# Designing a minibinder against ribosomal protein bS6

The target was the small ribosomal subunit protein bS6 from Caldisericum exile.

Target sequence: MNYYEVLYIVSANLSDEERAALVSKFHEFVERNGGSLRSETEWGLKTLAYPILKQDRGYYFLAYINLPASAVKDLYYFFRVTDGFLRAMVVKKEEKKVESTPKETEVKEEPTEQSEEVQENV

Starting binder sequence: SEEEEEEEAMFDRFWSYLETMMKRLSEMGLDEEEYERLLQEVLNRAMAAHHAAVERFRRERRAAQ

All structures and effects on binding described here were computed predictions, not measurements.

## Helix 1 and the target's strands

The first mutant changed Phe11 to Val and Trp15 to Thr in the binder's helix 1, and Gln40 to Leu in helix 2. It ranked far lower than the starting design. Phe11 had rested against the target's Leu48, Tyr50 and Arg87, while Trp15 had covered target Leu7, Ile9, Arg87, Ala88 and Met89. Their small replacements only grazed Arg87 and Met89, respectively, and the binder shifted. Leu40 kept target Trp43 and added Lys46, so the lost aromatic surface was the likelier cause.

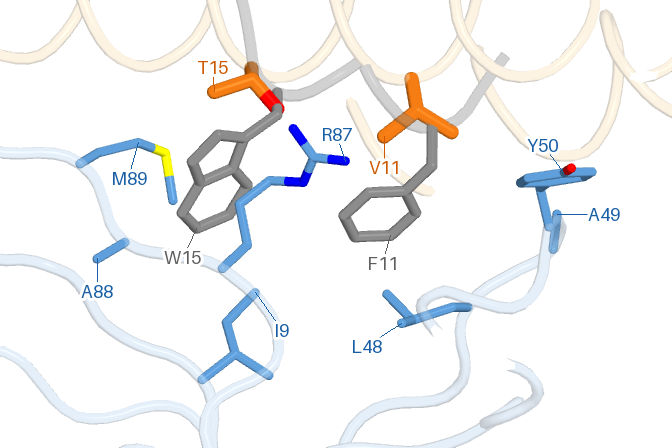
Trp15 to Thr and Phe11 to Val, with old side chains in gray, new ones in orange, and target residues including Ile9, Tyr50, Arg87 and Met89 in blue. Each close-up shows one of several predicted models, with close polar atoms joined by dashes; the text follows the consensus of the predictions, so the two can differ.

## Around the target's Glu5, Lys93 and Arg87

Leu18 to Ile, Glu19 to Lys, Glu27 to Ala and Tyr35 to Lys together left the ranking about level, and were not kept. On helix 2, Tyr35 had hydrogen-bonded to target Glu5. Lys35 made a salt bridge there and a hydrogen bond to target Tyr64, but sat near the positive target Lys93, which may have offset the gain. Ile18 and Lys19 added contact with target Met89 and Val91, respectively.

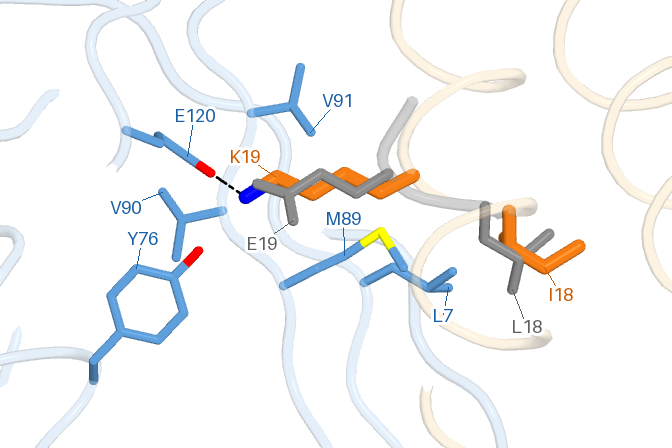
Glu19 to Lys and Leu18 to Ile beside target Leu7, Met89 and Val91.

The next mutant combined Glu4 to Asp, Lys23 to Met, Glu32 to Arg and Tyr35 to Glu. It ranked about the same as the start, which stayed in place. Arg32 reached target Tyr64, while Glu35 paired with target Lys93 but lay near the negative Glu5. With opposite target charges so close together, either charge at binder position 35 seemed to bring repulsion along with attraction.

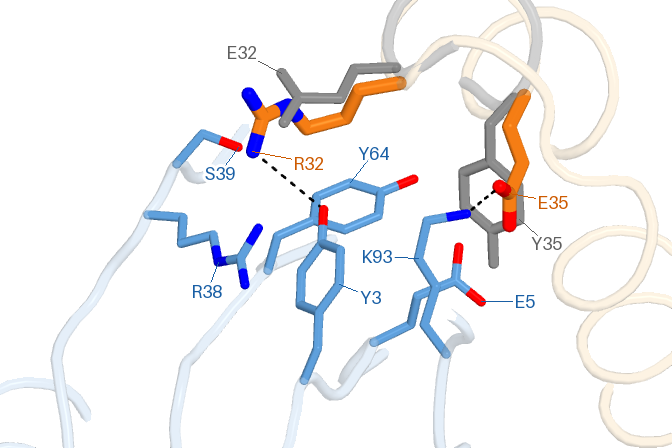
Tyr35 to Glu and Glu32 to Arg near target Glu5, Tyr64 and Lys93, with the old binder overlaid on the new pose.

With Glu8 to Ala, Glu36 to Pro, Gln40 to Arg and Val54 to Leu, the binder ranked lower than the start. Ala8 touched target Tyr50 but gave up a salt bridge to Arg87, and Arg40 loosened the contact with target Trp43. Proline, which lacks a backbone amide hydrogen, may also have strained helix 2.

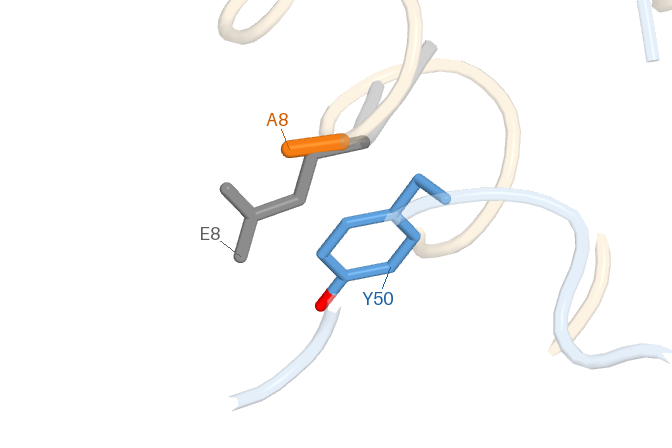
Glu8 to Ala beside target Tyr50, with the old binder overlaid on the new pose.

## Helix 2 beside the target's Trp43

A mutant carrying Glu6 to Ile, Glu19 to Gly and Gln40 to His ranked higher and became the best design so far, with all three edits carried forward. Gln40 had leaned on target Trp43; His40 lay against both Trp43 and Lys46 and hydrogen-bonded to the lysine. A flat ring with polar nitrogens plausibly suited this aromatic and charged pair. Ile6 made no lasting contact and Gly19 lost most of its predecessor's contact with target Met89, so histidine offered the clearest explanation, though it was not tested alone.

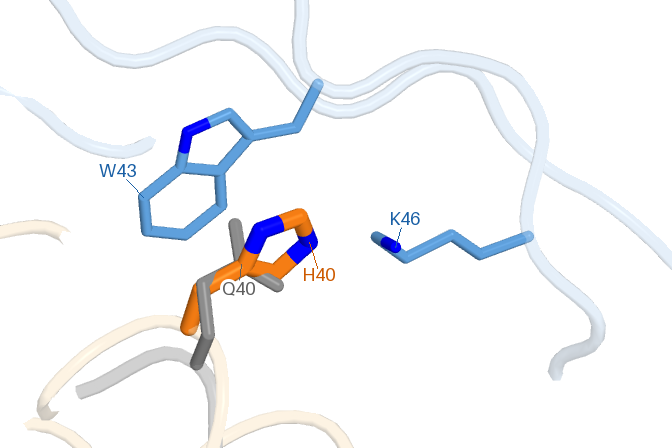
Gln40 to His beside target Trp43 and Lys46.

## The target's Tyr50 loop and the patch near Tyr64

Phe11 to Leu, Glu36 to Lys and Asn44 to Gln came next, and the mutant ranked far lower than the best design so far. Leu11 still met target Tyr50 and Arg87 but no longer reached Leu48, suggesting that hydrophobic character could not replace the ring's reach. Lys36 traded target Leu62 for Tyr64, and position 44 still only brushed target Lys46.

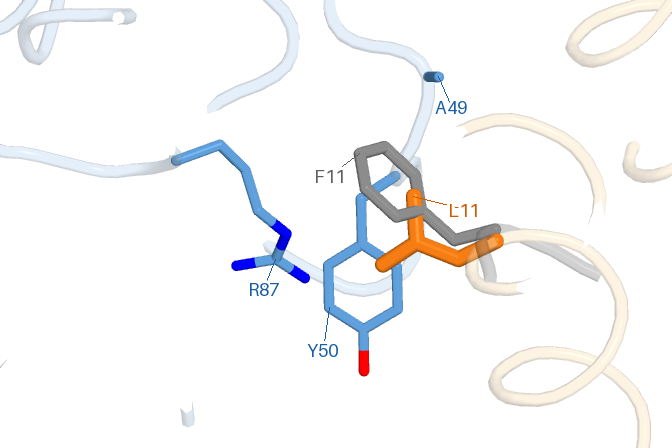
Phe11 to Leu near target Ala49, Tyr50 and Arg87, with the old binder overlaid on the new pose.

When Phe11 to Leu was combined with Phe14 to Leu and Glu36 to Arg, the result again ranked far lower. Leu11 kept only a faint contact with target Arg87, and Leu14 had no stable partner. Arg36 hydrogen-bonded to target Ser39, but the binder's Leu43 and Met47 lost target Lys46. The shared edit at position 11 was the natural suspect in both mutants.

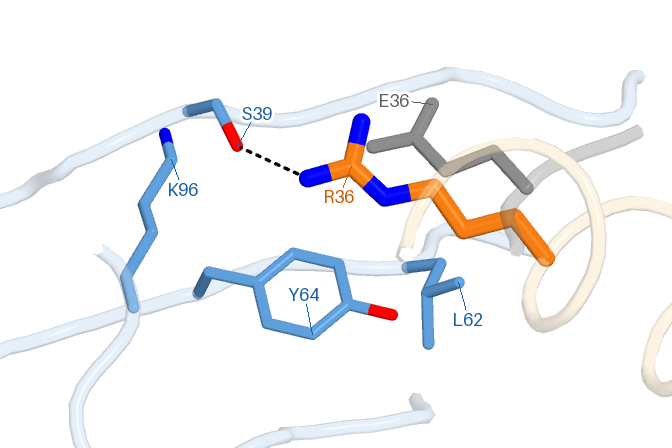
Glu36 to Arg among target Ser39, Leu62 and Tyr64.

Changing Glu4 to Arg, Glu7 to Thr and Asp12 to Leu, all early in helix 1, gave a lower rank than the best design so far. Glu7 had rested on target Pro51, whereas Thr7 and Arg4 made no consistent contact. Leu12 could not replace the aspartate's salt bridge to target Arg87. These acidic residues therefore appeared to do more than face the solvent.

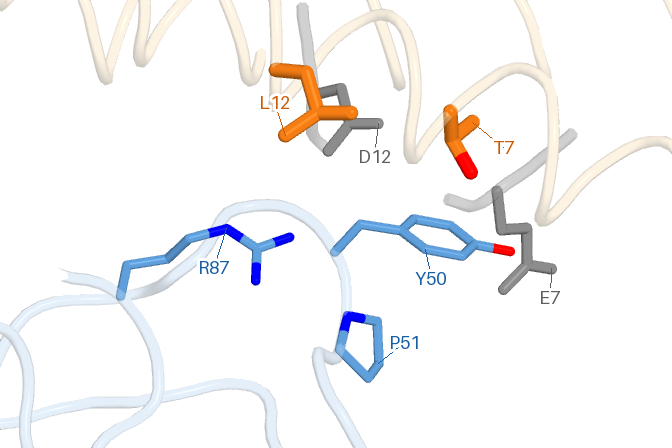
Glu7 to Thr and Asp12 to Leu near target Tyr50, Pro51 and Arg87.

Another mutant introduced Glu8 to Trp, Phe11 to Trp and His51 to Trp, and ranked far lower. Trp8 and Trp11 both lay against target Tyr50 and Arg87, but position 11 again lost Leu48. On helix 2, His51 had hydrogen-bonded to the target backbone at Thr47 and Ala49; Trp51 bonded to that of Leu48 instead. The larger rings found partners, but apparently fitted this surface less well.

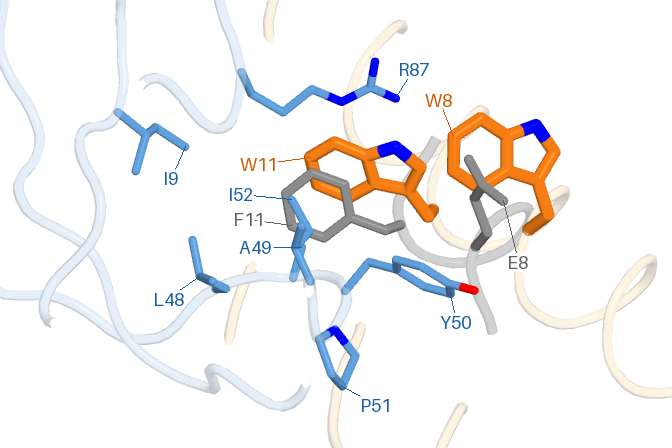
Phe11 to Trp and Glu8 to Trp around target Leu48, Tyr50, Pro51 and Arg87.

The combination of Glu8 to Lys, Phe11 to Met and Asn44 to Tyr also ranked far lower. Met11 reached target Leu48, Tyr50 and Pro51 but let go of Arg87, and neither Lys8 nor Tyr44 engaged the target steadily. Other binder residues gained contact with target Leu48 without rescuing the design. Of the side chains tried at position 11, only phenylalanine spanned target Leu48 and Arg87, which may be why it was favored.

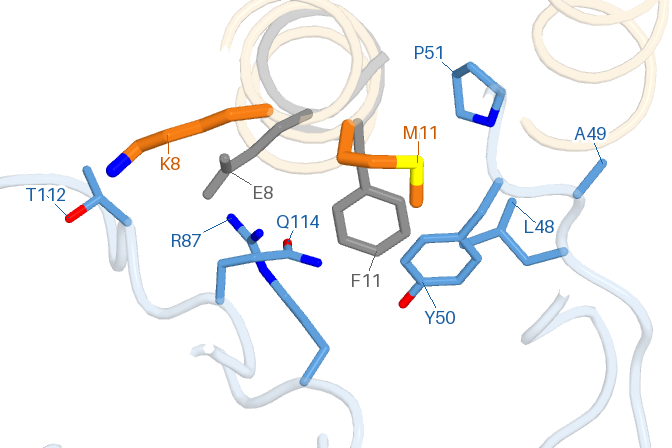
Phe11 to Met and Glu8 to Lys near target Leu48, Tyr50, Pro51 and Arg87, with the old binder overlaid on the new pose.

## Helix 2 along the target's Trp43, Lys46 and Leu62

Glu7 to Asp, Leu18 to Ile, Glu36 to Lys and Leu39 to Val produced a mutant that ranked lower than the best design so far. Asp7 moved from target Pro51 to Tyr50, Lys36 moved from target Leu62 to Tyr64, and the shorter Val39 still met target Trp43. Ile18 picked up target Met89 as the binder's Met22 lost it. These exchanges did not clearly explain the drop.

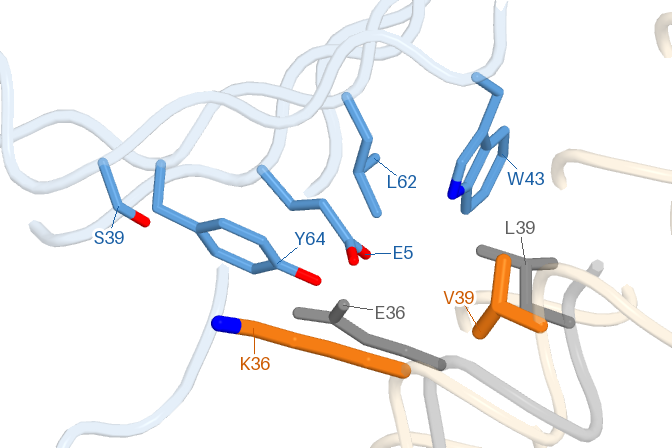
Glu36 to Lys and Leu39 to Val near target Trp43, Leu62 and Tyr64.

A mutant with Glu36 to Trp, Leu43 to Glu and His51 to Thr ranked far lower. Leu43 had nestled among target Trp43, Lys46 and Tyr60. Glu43 formed a salt bridge with the lysine but lost the tyrosine, and placing a charge beside these aromatic rings probably carried a desolvation cost. Thr51 also lost the histidine's hydrogen bonds to the target backbone. New contacts from Trp36 to target Thr41 and Tyr64 did not compensate.

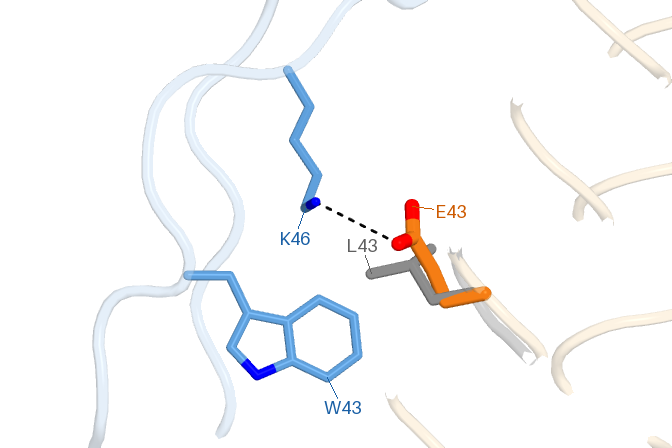
Leu43 to Glu beside target Trp43 and Lys46, with the old binder overlaid on the new pose.

After the edits Tyr35 to His, Glu36 to Ile and Leu43 to Asn, the design ranked lower. His35 preserved the hydrogen bond to target Glu5, and Ile36 covered both target Leu62 and Tyr64. The small, polar Asn43, however, kept only target Trp43, losing Lys46 and Tyr60. That loss seemed the likeliest cause, together with a broken hydrogen bond from the binder's His50 to the backbone of target Ala49.

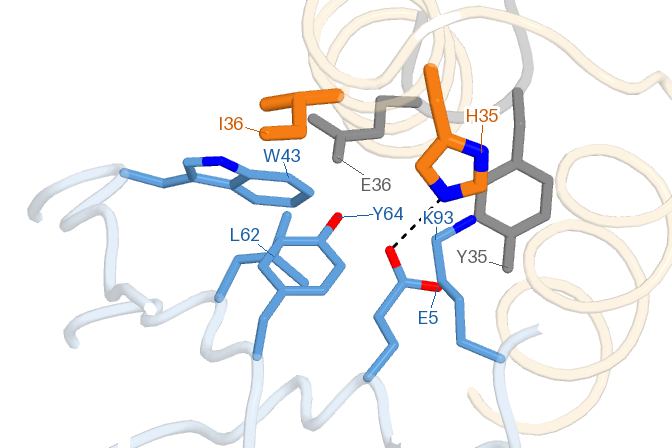
Glu36 to Ile and Tyr35 to His near target Glu5, Leu62 and Tyr64.

Glu4 to Asp, Glu7 to Asp, Leu43 to Ile and His50 to Asn were then tried together, and ranked far lower. Ile43 retained only target Trp43. Isoleucine is as large as leucine but branches closer to the backbone, so shape appeared to matter here as well as hydrophobicity. Asn50 touched target Tyr50 in place of the hydrogen bond to Ala49. A new salt bridge between Asp4 and target Lys54 did not make up the difference.

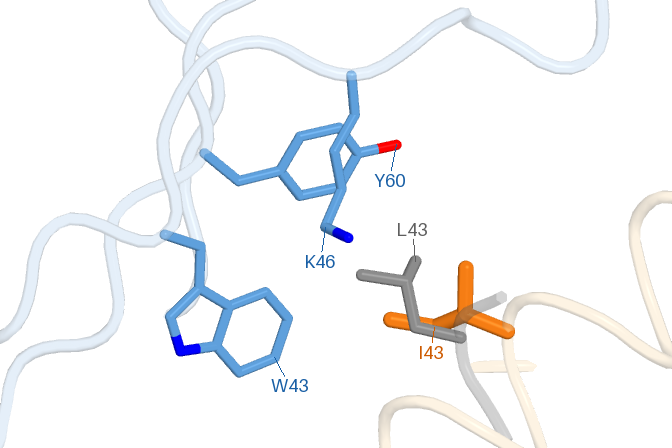
Leu43 to Ile among target Trp43, Lys46 and Tyr60.

The mutant with Glu7 to Ala, Leu18 to Ile, Glu36 to Ile and His51 to Asn ranked higher, and all four edits passed into the new best design so far. Where Glu36 had contacted target Leu62, Ile36 spread across Trp43, Leu62 and Tyr64, a largely nonpolar patch that should suit it. Asn51 kept the hydrogen bonds to the target backbone at Thr47 and Ala49, Ala7 stayed on target Pro51, and Ile18 only skimmed target Leu7.

The binder also shifted, bringing its Glu3, Phe14 and Leu39 against target Ile52, Leu48 and Leu62, respectively. Ile36 was a plausible contributor, perhaps masked earlier by Asn43, but the gain could not be assigned to one edit.

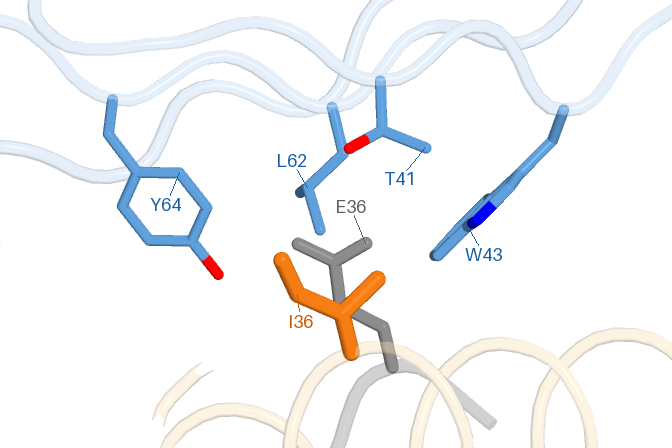
Glu36 to Ile among target Thr41, Trp43, Leu62 and Tyr64.

## Both helices across the target's sheet

Trp15 to Asn, His40 to Ile, Leu43 to Gln and His50 to Val gave a mutant that ranked far lower than the best design so far. It could not be placed reliably on the target, so its new contacts were unknown. Trp15 and Leu43 had supplied broad nonpolar contact, and both histidines had hydrogen-bonded to the target. Removing these features together probably left too little to define a binding position.

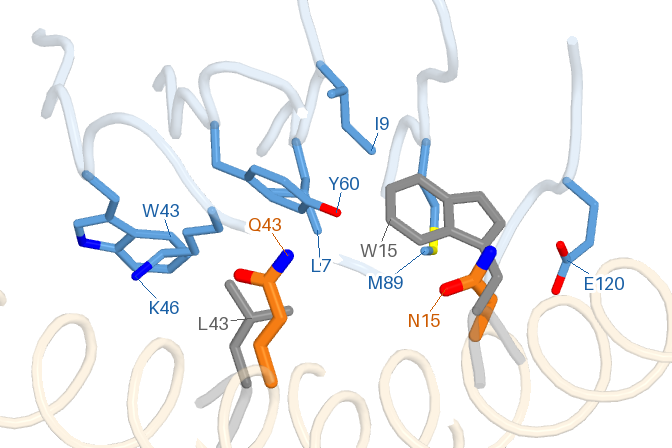
Trp15 to Asn and Leu43 to Gln near target Leu7, Trp43, Tyr60 and Met89, with the mutant overlaid on the earlier design's pose.

With Gly19 to Trp, Asp31 to Tyr, Leu43 to Ile and Met47 to Ile, the binder likewise ranked far lower, and its placement was uncertain. Met47 had stretched across target Lys46, Thr47, Leu48 and Tyr60, a reach that isoleucine might not match. Ile43 had lost contacts before, and Trp19 may have crowded target Met89. Asp31, in the binder's loop, had had no regular partner. Without a dependable structure, these explanations remained tentative.

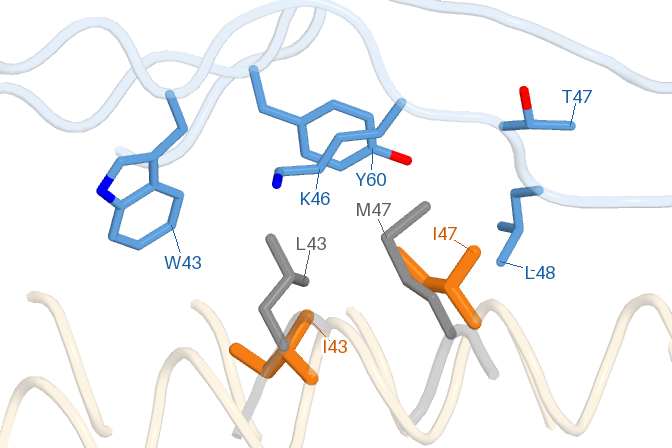
Met47 to Ile and Leu43 to Ile near target Trp43, Lys46, Leu48 and Tyr60, with the mutant overlaid on the earlier design's pose.

A mutant combining Phe14 to Tyr, Ser26 to His and Tyr35 to His ranked far lower. His26 gave up the serine's hydrogen bond to target Lys93 and bonded to Glu5, while His35 disengaged. The binder shifted, and Tyr14 lay against target Ala49 and Tyr50 instead of Leu48. Since His35 had held target Glu5 in an earlier mutant, the added bulk at position 26 or the hydroxyl at 14 may have driven the rearrangement.

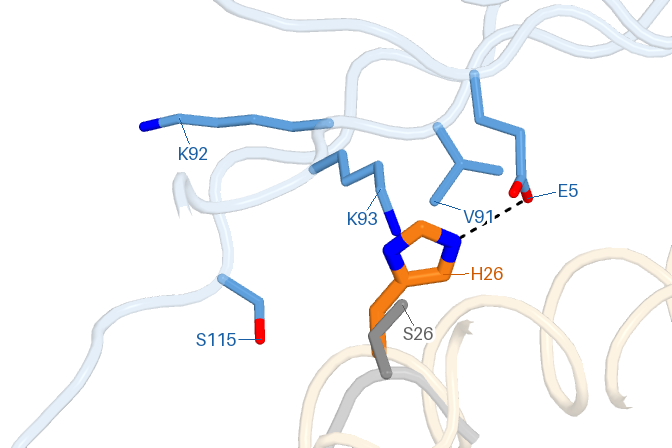
Ser26 to His beside target Glu5, Val91 and Lys93.

## The whole interface

The best design overall carried Glu6 to Ile, Glu7 to Ala, Leu18 to Ile, Glu19 to Gly, Glu36 to Ile, Gln40 to His and His51 to Asn. It ranked far higher than the start, and its interface was predicted with confidence.

Final binder sequence: SEEEEIAEAMFDRFWSYIGTMMKRLSEMGLDEEEYIRLLHEVLNRAMAAHNAAVERFRRERRAAQ

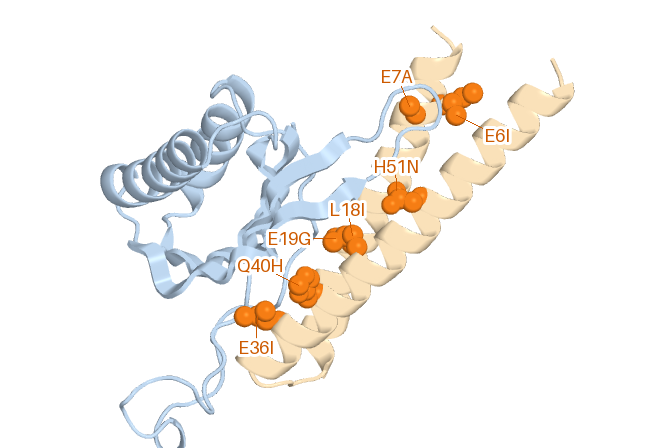
The final complex, with the target in pale blue, the binder in pale orange and side chains that differ from the start as orange spheres.

On helix 1, the predictions favored Phe11 bridging target Leu48, Tyr50 and Arg87, and Trp15 covering the strands around target Ile9 and Met89. The binder's Phe14 and Met22 extended this nonpolar face. At the edge, the neutral Ser26 and Tyr35 hydrogen-bonded to target Lys93 and Glu5, and mutants with a charge at position 35 brought no gain.

On helix 2, they favored nonpolar Ile36 and Leu39 over target Trp43 and Leu62, the polar ring of His40 beside target Trp43 and Lys46, and Leu43 and Met47 reaching target Tyr60. Farther along, the binder's His50 and Asn51 supplied hydrogen bonds to the target backbone.

Because edits always came in groups, the lessons for single positions remained inferences. The predictions most consistently disfavored replacing Phe11 or Leu43, even with similar hydrophobic residues. They also went against mutants that shrank Trp15 or gave up the backbone hydrogen bonds from positions 50 and 51, and added salt bridges did not make up for such losses.